Mutational analysis of a minibinder against an HPt domain-containing protein

The target was an HPt domain-containing protein from Croceibacter atlanticus.

Target sequence: MYNLNDIKDIANGDQEFLRTLIKTFIVEVPPDANGLSEAVENGNAALAYQYAHKLKPNLKSFGLNLDFEIGVIENWSERKTEQENAAKASLAISSTIHKVIKSLREDYSL

Starting sequence of the 76-residue binder: MEELIEEFHEKFKPGKGLLIAAKAIRDLYRSGRIDPEEVREKLERVGRYVIEANGRDDPELRRALEELIERILEEL

The predicted pose of the binder on its target:
Amino acid sequence: MYNLNDIKDIANGDQEFLRTLIKTFIVEVPPDANGLSEAVENGNAALAYQYAHKLKPNLKSFGLNLDFEIGVIENWSERKTEQENAAKASLAISSTIHKVIKSLREDYSL
Amino acid sequence: MEELIEEFHEKFKPGKGLLIAAKAIRDLYRSGRIDPEEVREKLERVGRYVIEANGRDDPELRRALEELIERILEEL
């Protein structure tokens, strides 16, 4: 579901920093996920692209395998696929993020 | 700080980002948990992570990261 190897490498054995990195993801990512979902619902492909690009590096840093779904959002903004495919991808992104955050809270007592 | 990092991400579009890490470092600094030298050390390690994740040593990316880190430190 998630992979913290990159985050742990950044933390370099500093457990307080590791916990702070995880907490920051939990706090900062959901607003961007919500923004993406709203943009897709409203048919605003340009804004959806901006949120997807903002999310992408943060999701990859936590080892979330959402590259396909992000790509669907990008294809929609490039008129290579339909809004209903973007909506499915957006739901998958949001669902995965919420599941990962729940797991992170449980695994790290946050 | 966030604007500087977002401009960097927009210009270089690195494969993995540093915004989460930079915010975490700032939180530790503002809470008195680390000092400015520790802030620099952590930011430099994040920078190496971003360069390594890029997969190829890019002198312009490296230089831009070094400048970004200095500007972040000046804002603290």

All structures and effects on binding were computed predictions, and none was measured.

The first candidate, Glu6Lys+Ala24Asn in the binder, greatly worsened predicted binding relative to the starting design. Binder Glu6 had formed a salt bridge with target Lys54, and Ala24, in helix 2, had rested against target Phe17, Thr20 and Leu21. The mutant could not be placed reliably on the target. Charge repulsion and a larger, polar side chain in a mostly hydrophobic patch were both plausible causes.

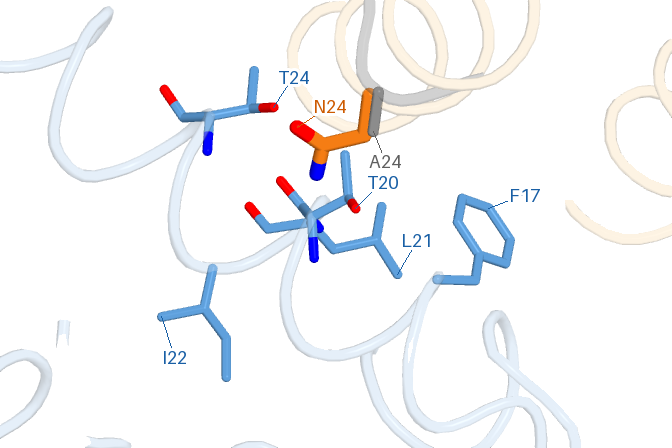
Ala24Asn overlaid on the earlier pose near target Phe17, Thr20 and Leu21, with the old side chain gray, the new one orange and target residues blue. Only one of the repeated predictions is pictured each time, with dashes for its possible hydrogen bonds; the discussion ignores those that don't recur across predictions.

With the starting design still the running best, Gly15Ser+Lys42Tyr sharply lowered predicted affinity. Loop position 15 stayed marginal to the interface. In helix 3, Tyr42 kept the contact with target Phe17 but replaced the salt bridge to target Asp14 with a hydrogen bond. Nearby, binder Arg45 lost its polar bonds to target Asp9 and Asn12, suggesting a wider disturbance of this polar patch.

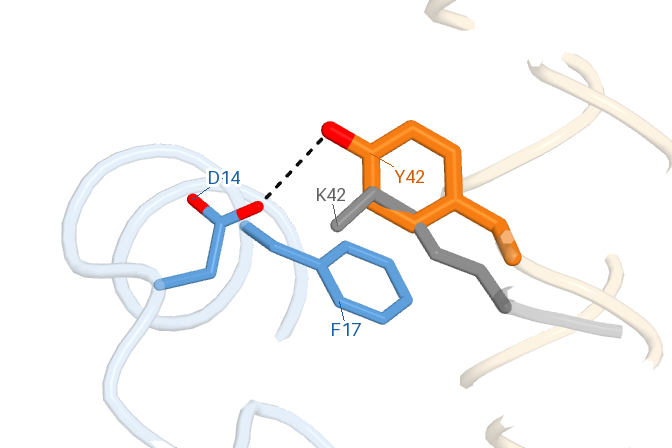
Lys42Tyr beside target Asp14 and Phe17.

Against the running best, Glu6Phe+Gly17Ala+Ile20Thr+Lys23Asp was predicted to give a far poorer binder. In helix 2, Ile20 had contacted target Thr24, Phe25, Glu28 and Asn58, while Lys23 had paired with target Glu28. No dependable complex emerged, but threonine would offer less hydrophobic surface, aspartate could repel that glutamate, and Phe6 could not form a salt bridge.

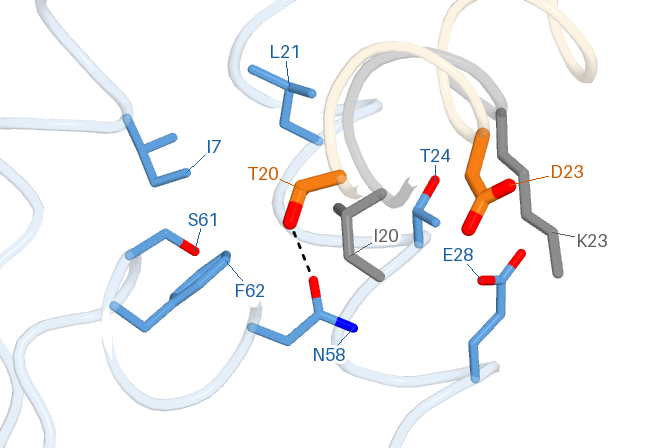
Ile20Thr and Lys23Asp with target Leu21, Thr24, Glu28 and Asn58.

The candidate Lys16Tyr+Ile20Val+Ala24Arg+Arg45Gln was likely, on prediction, a much poorer binder than the running best. It removed the positive charges that had paired with target Asp6 and Asp9, and put a long arginine where alanine had sat close against the target helix. Crowding there was plausible, although the binding mode was too uncertain to show it.

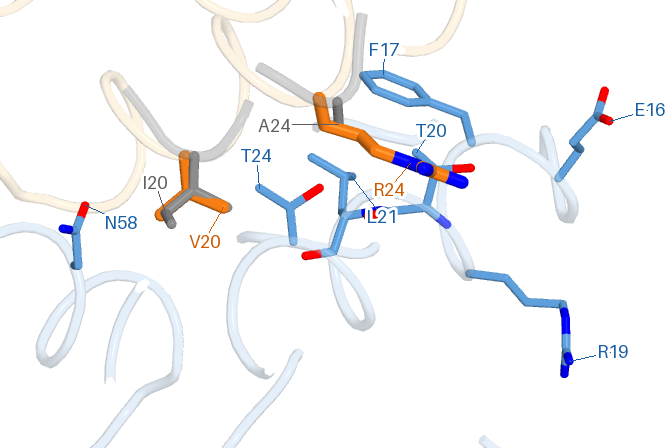
Ala24Arg and Ile20Val overlaid on the earlier pose, with target Phe17, Thr20, Leu21 and Thr24.

Predicted binding worsened greatly with Glu6Ile+Lys16Ala+Arg33Ile+Lys42Ile. The original residues had formed salt bridges with target Lys54, Asp6, Glu16 and Asp14, respectively. Ile6 now lay against target His53 and Lys54, Ala16 against target Ser61 and Ile42 against target Phe17, while Ile33 had no lasting partner. Binder Glu2 took over the pairing with target Lys54, but the new contacts apparently could not offset so broad a loss of complementary charge.

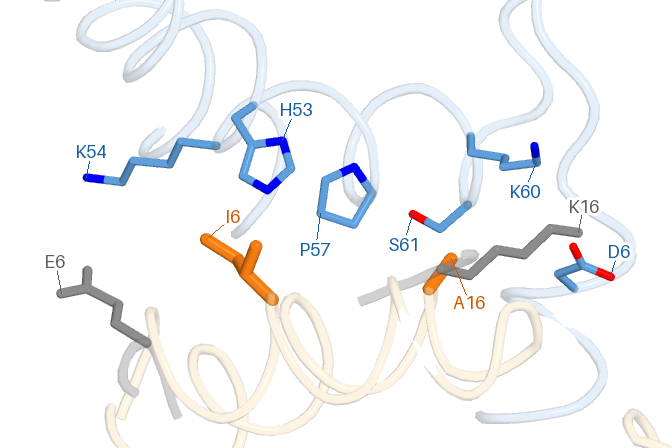
Lys16Ala and Glu6Ile with target Asp6, His53, Lys54 and Ser61.

Relative to the running best, Leu19Tyr+Asp27Glu raised predicted affinity, and both helix 2 mutations were carried forward. Leu19 had made no consistent contact, whereas Tyr19 brushed target Glu28, Lys54 and Asn58. Asp27 had only grazed target Thr20 and Thr24, whereas the longer Glu27 settled against the former. Greater reach probably extended the interface, though the two contributions were not separated.

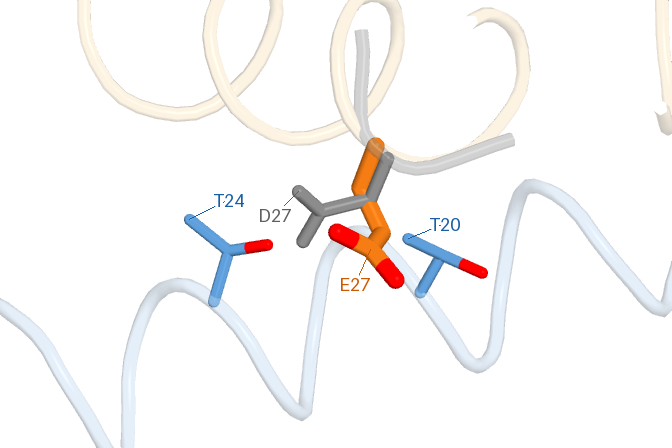
Asp27Glu beside target Thr20 and Thr24.

Against this new running best, Glu6Gln+Gly17Leu+Ile20Met+Arg33Pro was predicted to leave a far poorer binder. Gln6 and Pro33 gave up the salt bridges to target Lys54 and Glu16. Leu17 added bulk with only glancing contact, and Met20 shifted from target Asn58 toward Phe25 and Glu28. Binder Lys16 also left target Asp6 for Glu28 and Asp32, suggesting that the loop before helix 2 had been displaced.

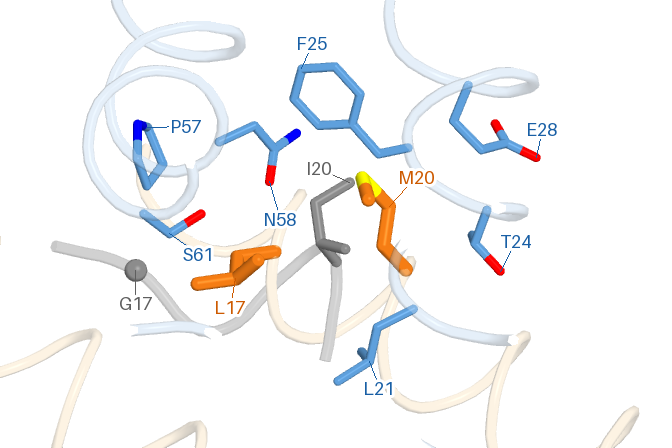
Ile20Met and Gly17Leu with target Phe25, Glu28, Pro57, Asn58 and Ser61.

The candidate Leu4Ala+Ile25Leu+Arg26Gln+Tyr49His was modelled as a better binder and became the running best. Positions 4 and 26 stayed out of contact, and Leu25 met target Phe17 as isoleucine had. In helix 3, His49 lost the tyrosine's hydrogen bonds to target Asp6 and Ser61 and lay against target Asp9 and Ile10. Binder Tyr19 gained a hydrogen bond to target Glu28 as binder Lys23 released it, and Ile20 reached target Leu21. The gain may have reflected a better overall fit.

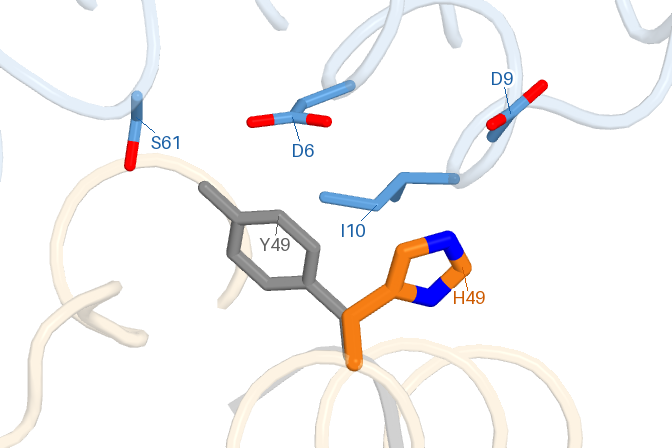
Tyr49His with target Asp6, Asp9, Ile10 and Ser61.

For Lys16Tyr+Ile20Phe+Glu38Ala+Arg45Asn, computed binding was much worse. Tyr16 touched target Asp6, Lys60 and Ser61 without the former salt bridge, and Phe20 traded target Leu21 for Phe25, Val29 and Phe62. The short Asn45 scarcely reached target Asp9, Ile10 and Asn12, which arginine had engaged. Ala38 removed a like charge near target Asp14, but any benefit from this or the added aromatic surface was evidently outweighed.

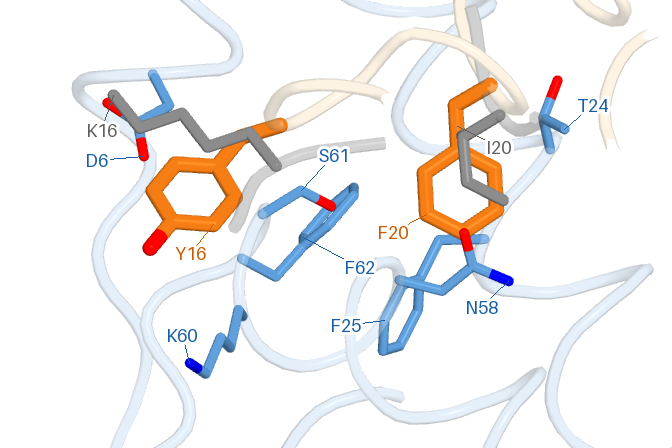
Ile20Phe and Lys16Tyr with target Asp6, Phe25, Lys60, Ser61 and Phe62.

With the running best as the baseline, Ile20Val+Ala24Met greatly lowered predicted affinity. The original residues had together covered target Phe17, Thr20, Leu21, Thr24 and Asn58, and the mutant had no well-defined placement. As with asparagine and arginine, methionine may have been too large for position 24, although shortening Ile20 could also have contributed.

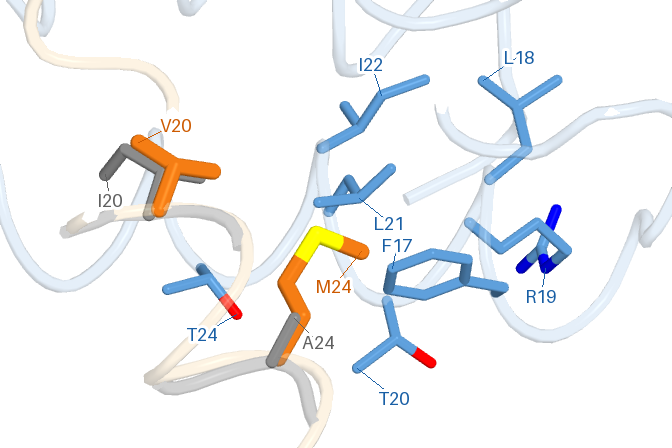
Ile20Val and Ala24Met overlaid on the earlier pose, with target Phe17, Thr20, Leu21 and Thr24.

Against the running best, Lys16Met+Ala53Glu was predicted to give a better binder, and both mutations were kept. Met16 lost the salt bridge to target Asp6 but still touched it, and also reached target Ile10 and Ser61. The backbone of binder Gly17 gained hydrogen bonds to target Pro57 and Ser61, and binder His49 bonded to target Asp6. Closer seating of the loop probably outweighed both the like charge that Glu53 brought near target Asp6 and the loss of binder Glu6's salt bridge.

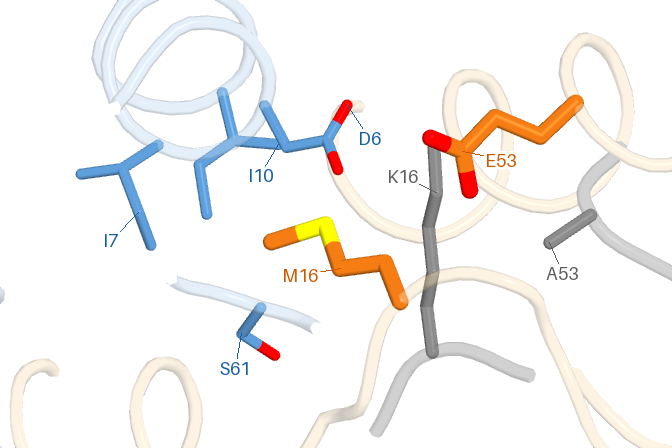
Lys16Met and Ala53Glu with target Asp6, Ile7, Ile10 and Ser61.

The candidate Lys13Pro+Leu61Val was expected to bind more poorly than the running best. Neither loop position 13 nor position 61 in helix 4 engaged the target before or after. Nevertheless, binder Met16 and Arg45 lost contact with target Ile10, and Arg45 lost its salt bridge to target Asp9. The effect was presumably indirect, through loop shape or the binder's internal packing.

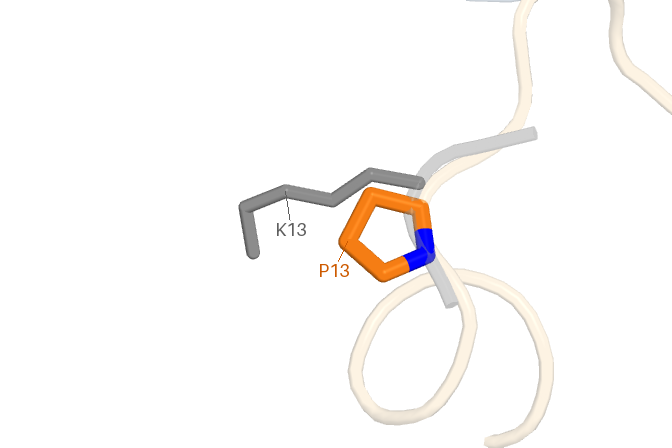
Lys13Pro, with no target residue near enough to be drawn.

Modelled binding worsened with Gly15Arg+Arg45Met. Arg45 had formed a salt bridge with target Asp9, hydrogen-bonded to its backbone and to target Asn12, and lain against target Ile10; methionine kept only packing against that asparagine. Arg15 gained a salt bridge to target Asp6, but binder Gly17 lost its bond to target Pro57. The new charge pair apparently did not repay these losses.

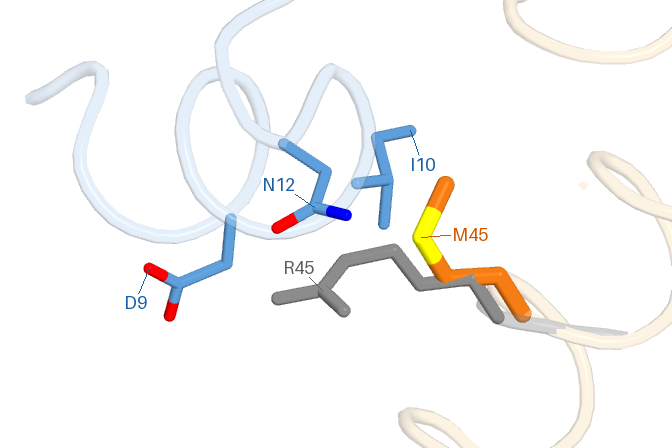
Arg45Met with target Asp9, Ile10 and Asn12.

Compared with the running best, His9Arg+Ile20Gln+Arg45Val+Val46Ala steeply lowered predicted affinity. In helix 1, Arg9 kept the contact with target Pro57 and added a hydrogen bond to the backbone of target His53. Gln20 bonded to target Ser61 but withdrew from target Leu21 and Thr24. Val45 and Ala46 still touched target Ile10, without the arginine's polar bonds. The losses at positions 20 and 45 seemed the likeliest causes.

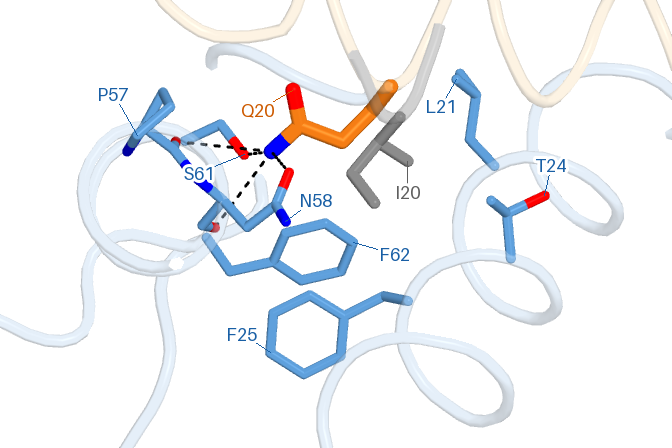
Ile20Gln with target Leu21, Thr24, Asn58, Ser61 and Phe62.

Against the running best, Lys42Asn+His49Met was predicted to leave a poorer binder. Asn42 stayed against target Phe17 without the salt bridge to target Asp14. Met49 stayed against target Asp9 and Ile10 without the histidine's hydrogen bonds to target Asp6 and Asp9, and binder Met16 and Gly17 also lost contacts. Packing alone seemed insufficient on this acidic surface.

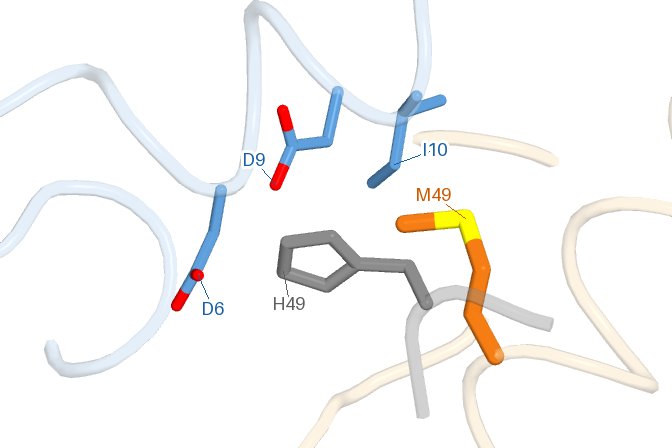
His49Met with target Asp6, Asp9 and Ile10.

The candidate Glu10Arg+Gly17Ala+Val46Ala+Arg62Lys was predicted to be on par with the running best and was not adopted. Arg10 lost the hydrogen bond to target His53. Ala17 lost the backbone bond to target Pro57, kept that to target Ser61 and touched target Asn58. Ala46 still met target Ile10, and position 62 remained out of contact. Gains elsewhere, including binder Glu6's renewed salt bridge to target Lys54, may have balanced the losses.

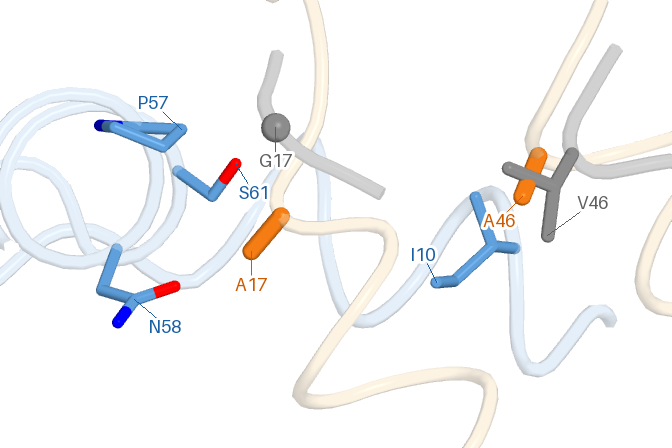
Gly17Ala and Val46Ala with target Ile10, Pro57, Asn58 and Ser61.

Predicted binding worsened with Glu10Asp+Gly15Asn+Lys42Leu+Arg45Pro. Asp10 retained the hydrogen bond to target His53, and Asn15 gained one to target Lys60. However, Leu42 touched target Asp14 and Phe17 without a salt bridge, and Pro45 kept only packing against target Asn12. The missing charges probably mattered, and proline may also have distorted helix 3.

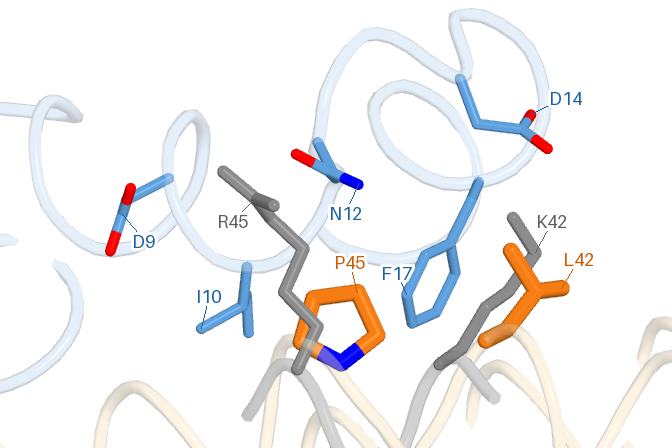
Arg45Pro and Lys42Leu with target Asp9, Ile10, Asn12, Asp14 and Phe17.

The best design overall carried Leu4Ala+Lys16Met+Leu19Tyr+Ile25Leu+Arg26Gln+Asp27Glu+Tyr49His+Ala53Glu. It was predicted to bind far better than the starting design, and its interface was modelled with confidence.

Final sequence: MEEAIEEFHEKFKPGMGLYIAAKALQELYRSGRIDPEEVREKLERVGRHVIEENGRDDPELRRALEELIERILEEL

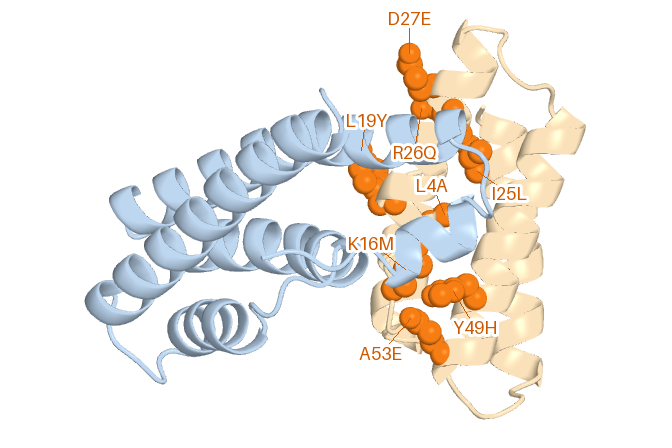
The final complex, with the target pale blue, the binder pale orange and side chains that differ from the start as orange spheres.

The predictions favored a closely fitting hydrophobic face on binder helix 2: isoleucine at position 20 against target Leu21, Thr24, Asn58 and Phe62, a small alanine at 24, and leucines at 25 and 28 over target Phe17. Binder Tyr19 and Glu27 extended this face at target Glu28 and Thr20. In the preceding loop, the favored arrangement had methionine at 16 against target Ile10 and a small residue at 17 whose backbone could bond to target Ser61.

Around this core, the predictions favored positive charges and hydrogen-bond donors facing the target's acidic residues: binder Arg45 at target Asp9, Lys42 at target Asp14, Arg33 at target Glu16, and His49 at target Asp6 and Asp9. The salt bridges of binder Glu6, Lys16 and Lys23 were dispensable. The predictions disfavored candidates that enlarged Ala24, replaced Ile20, removed the charge at 33, 42 or 45, or introduced proline. Because every candidate combined mutations, these preferences were inferred from recurring patterns rather than isolated effects.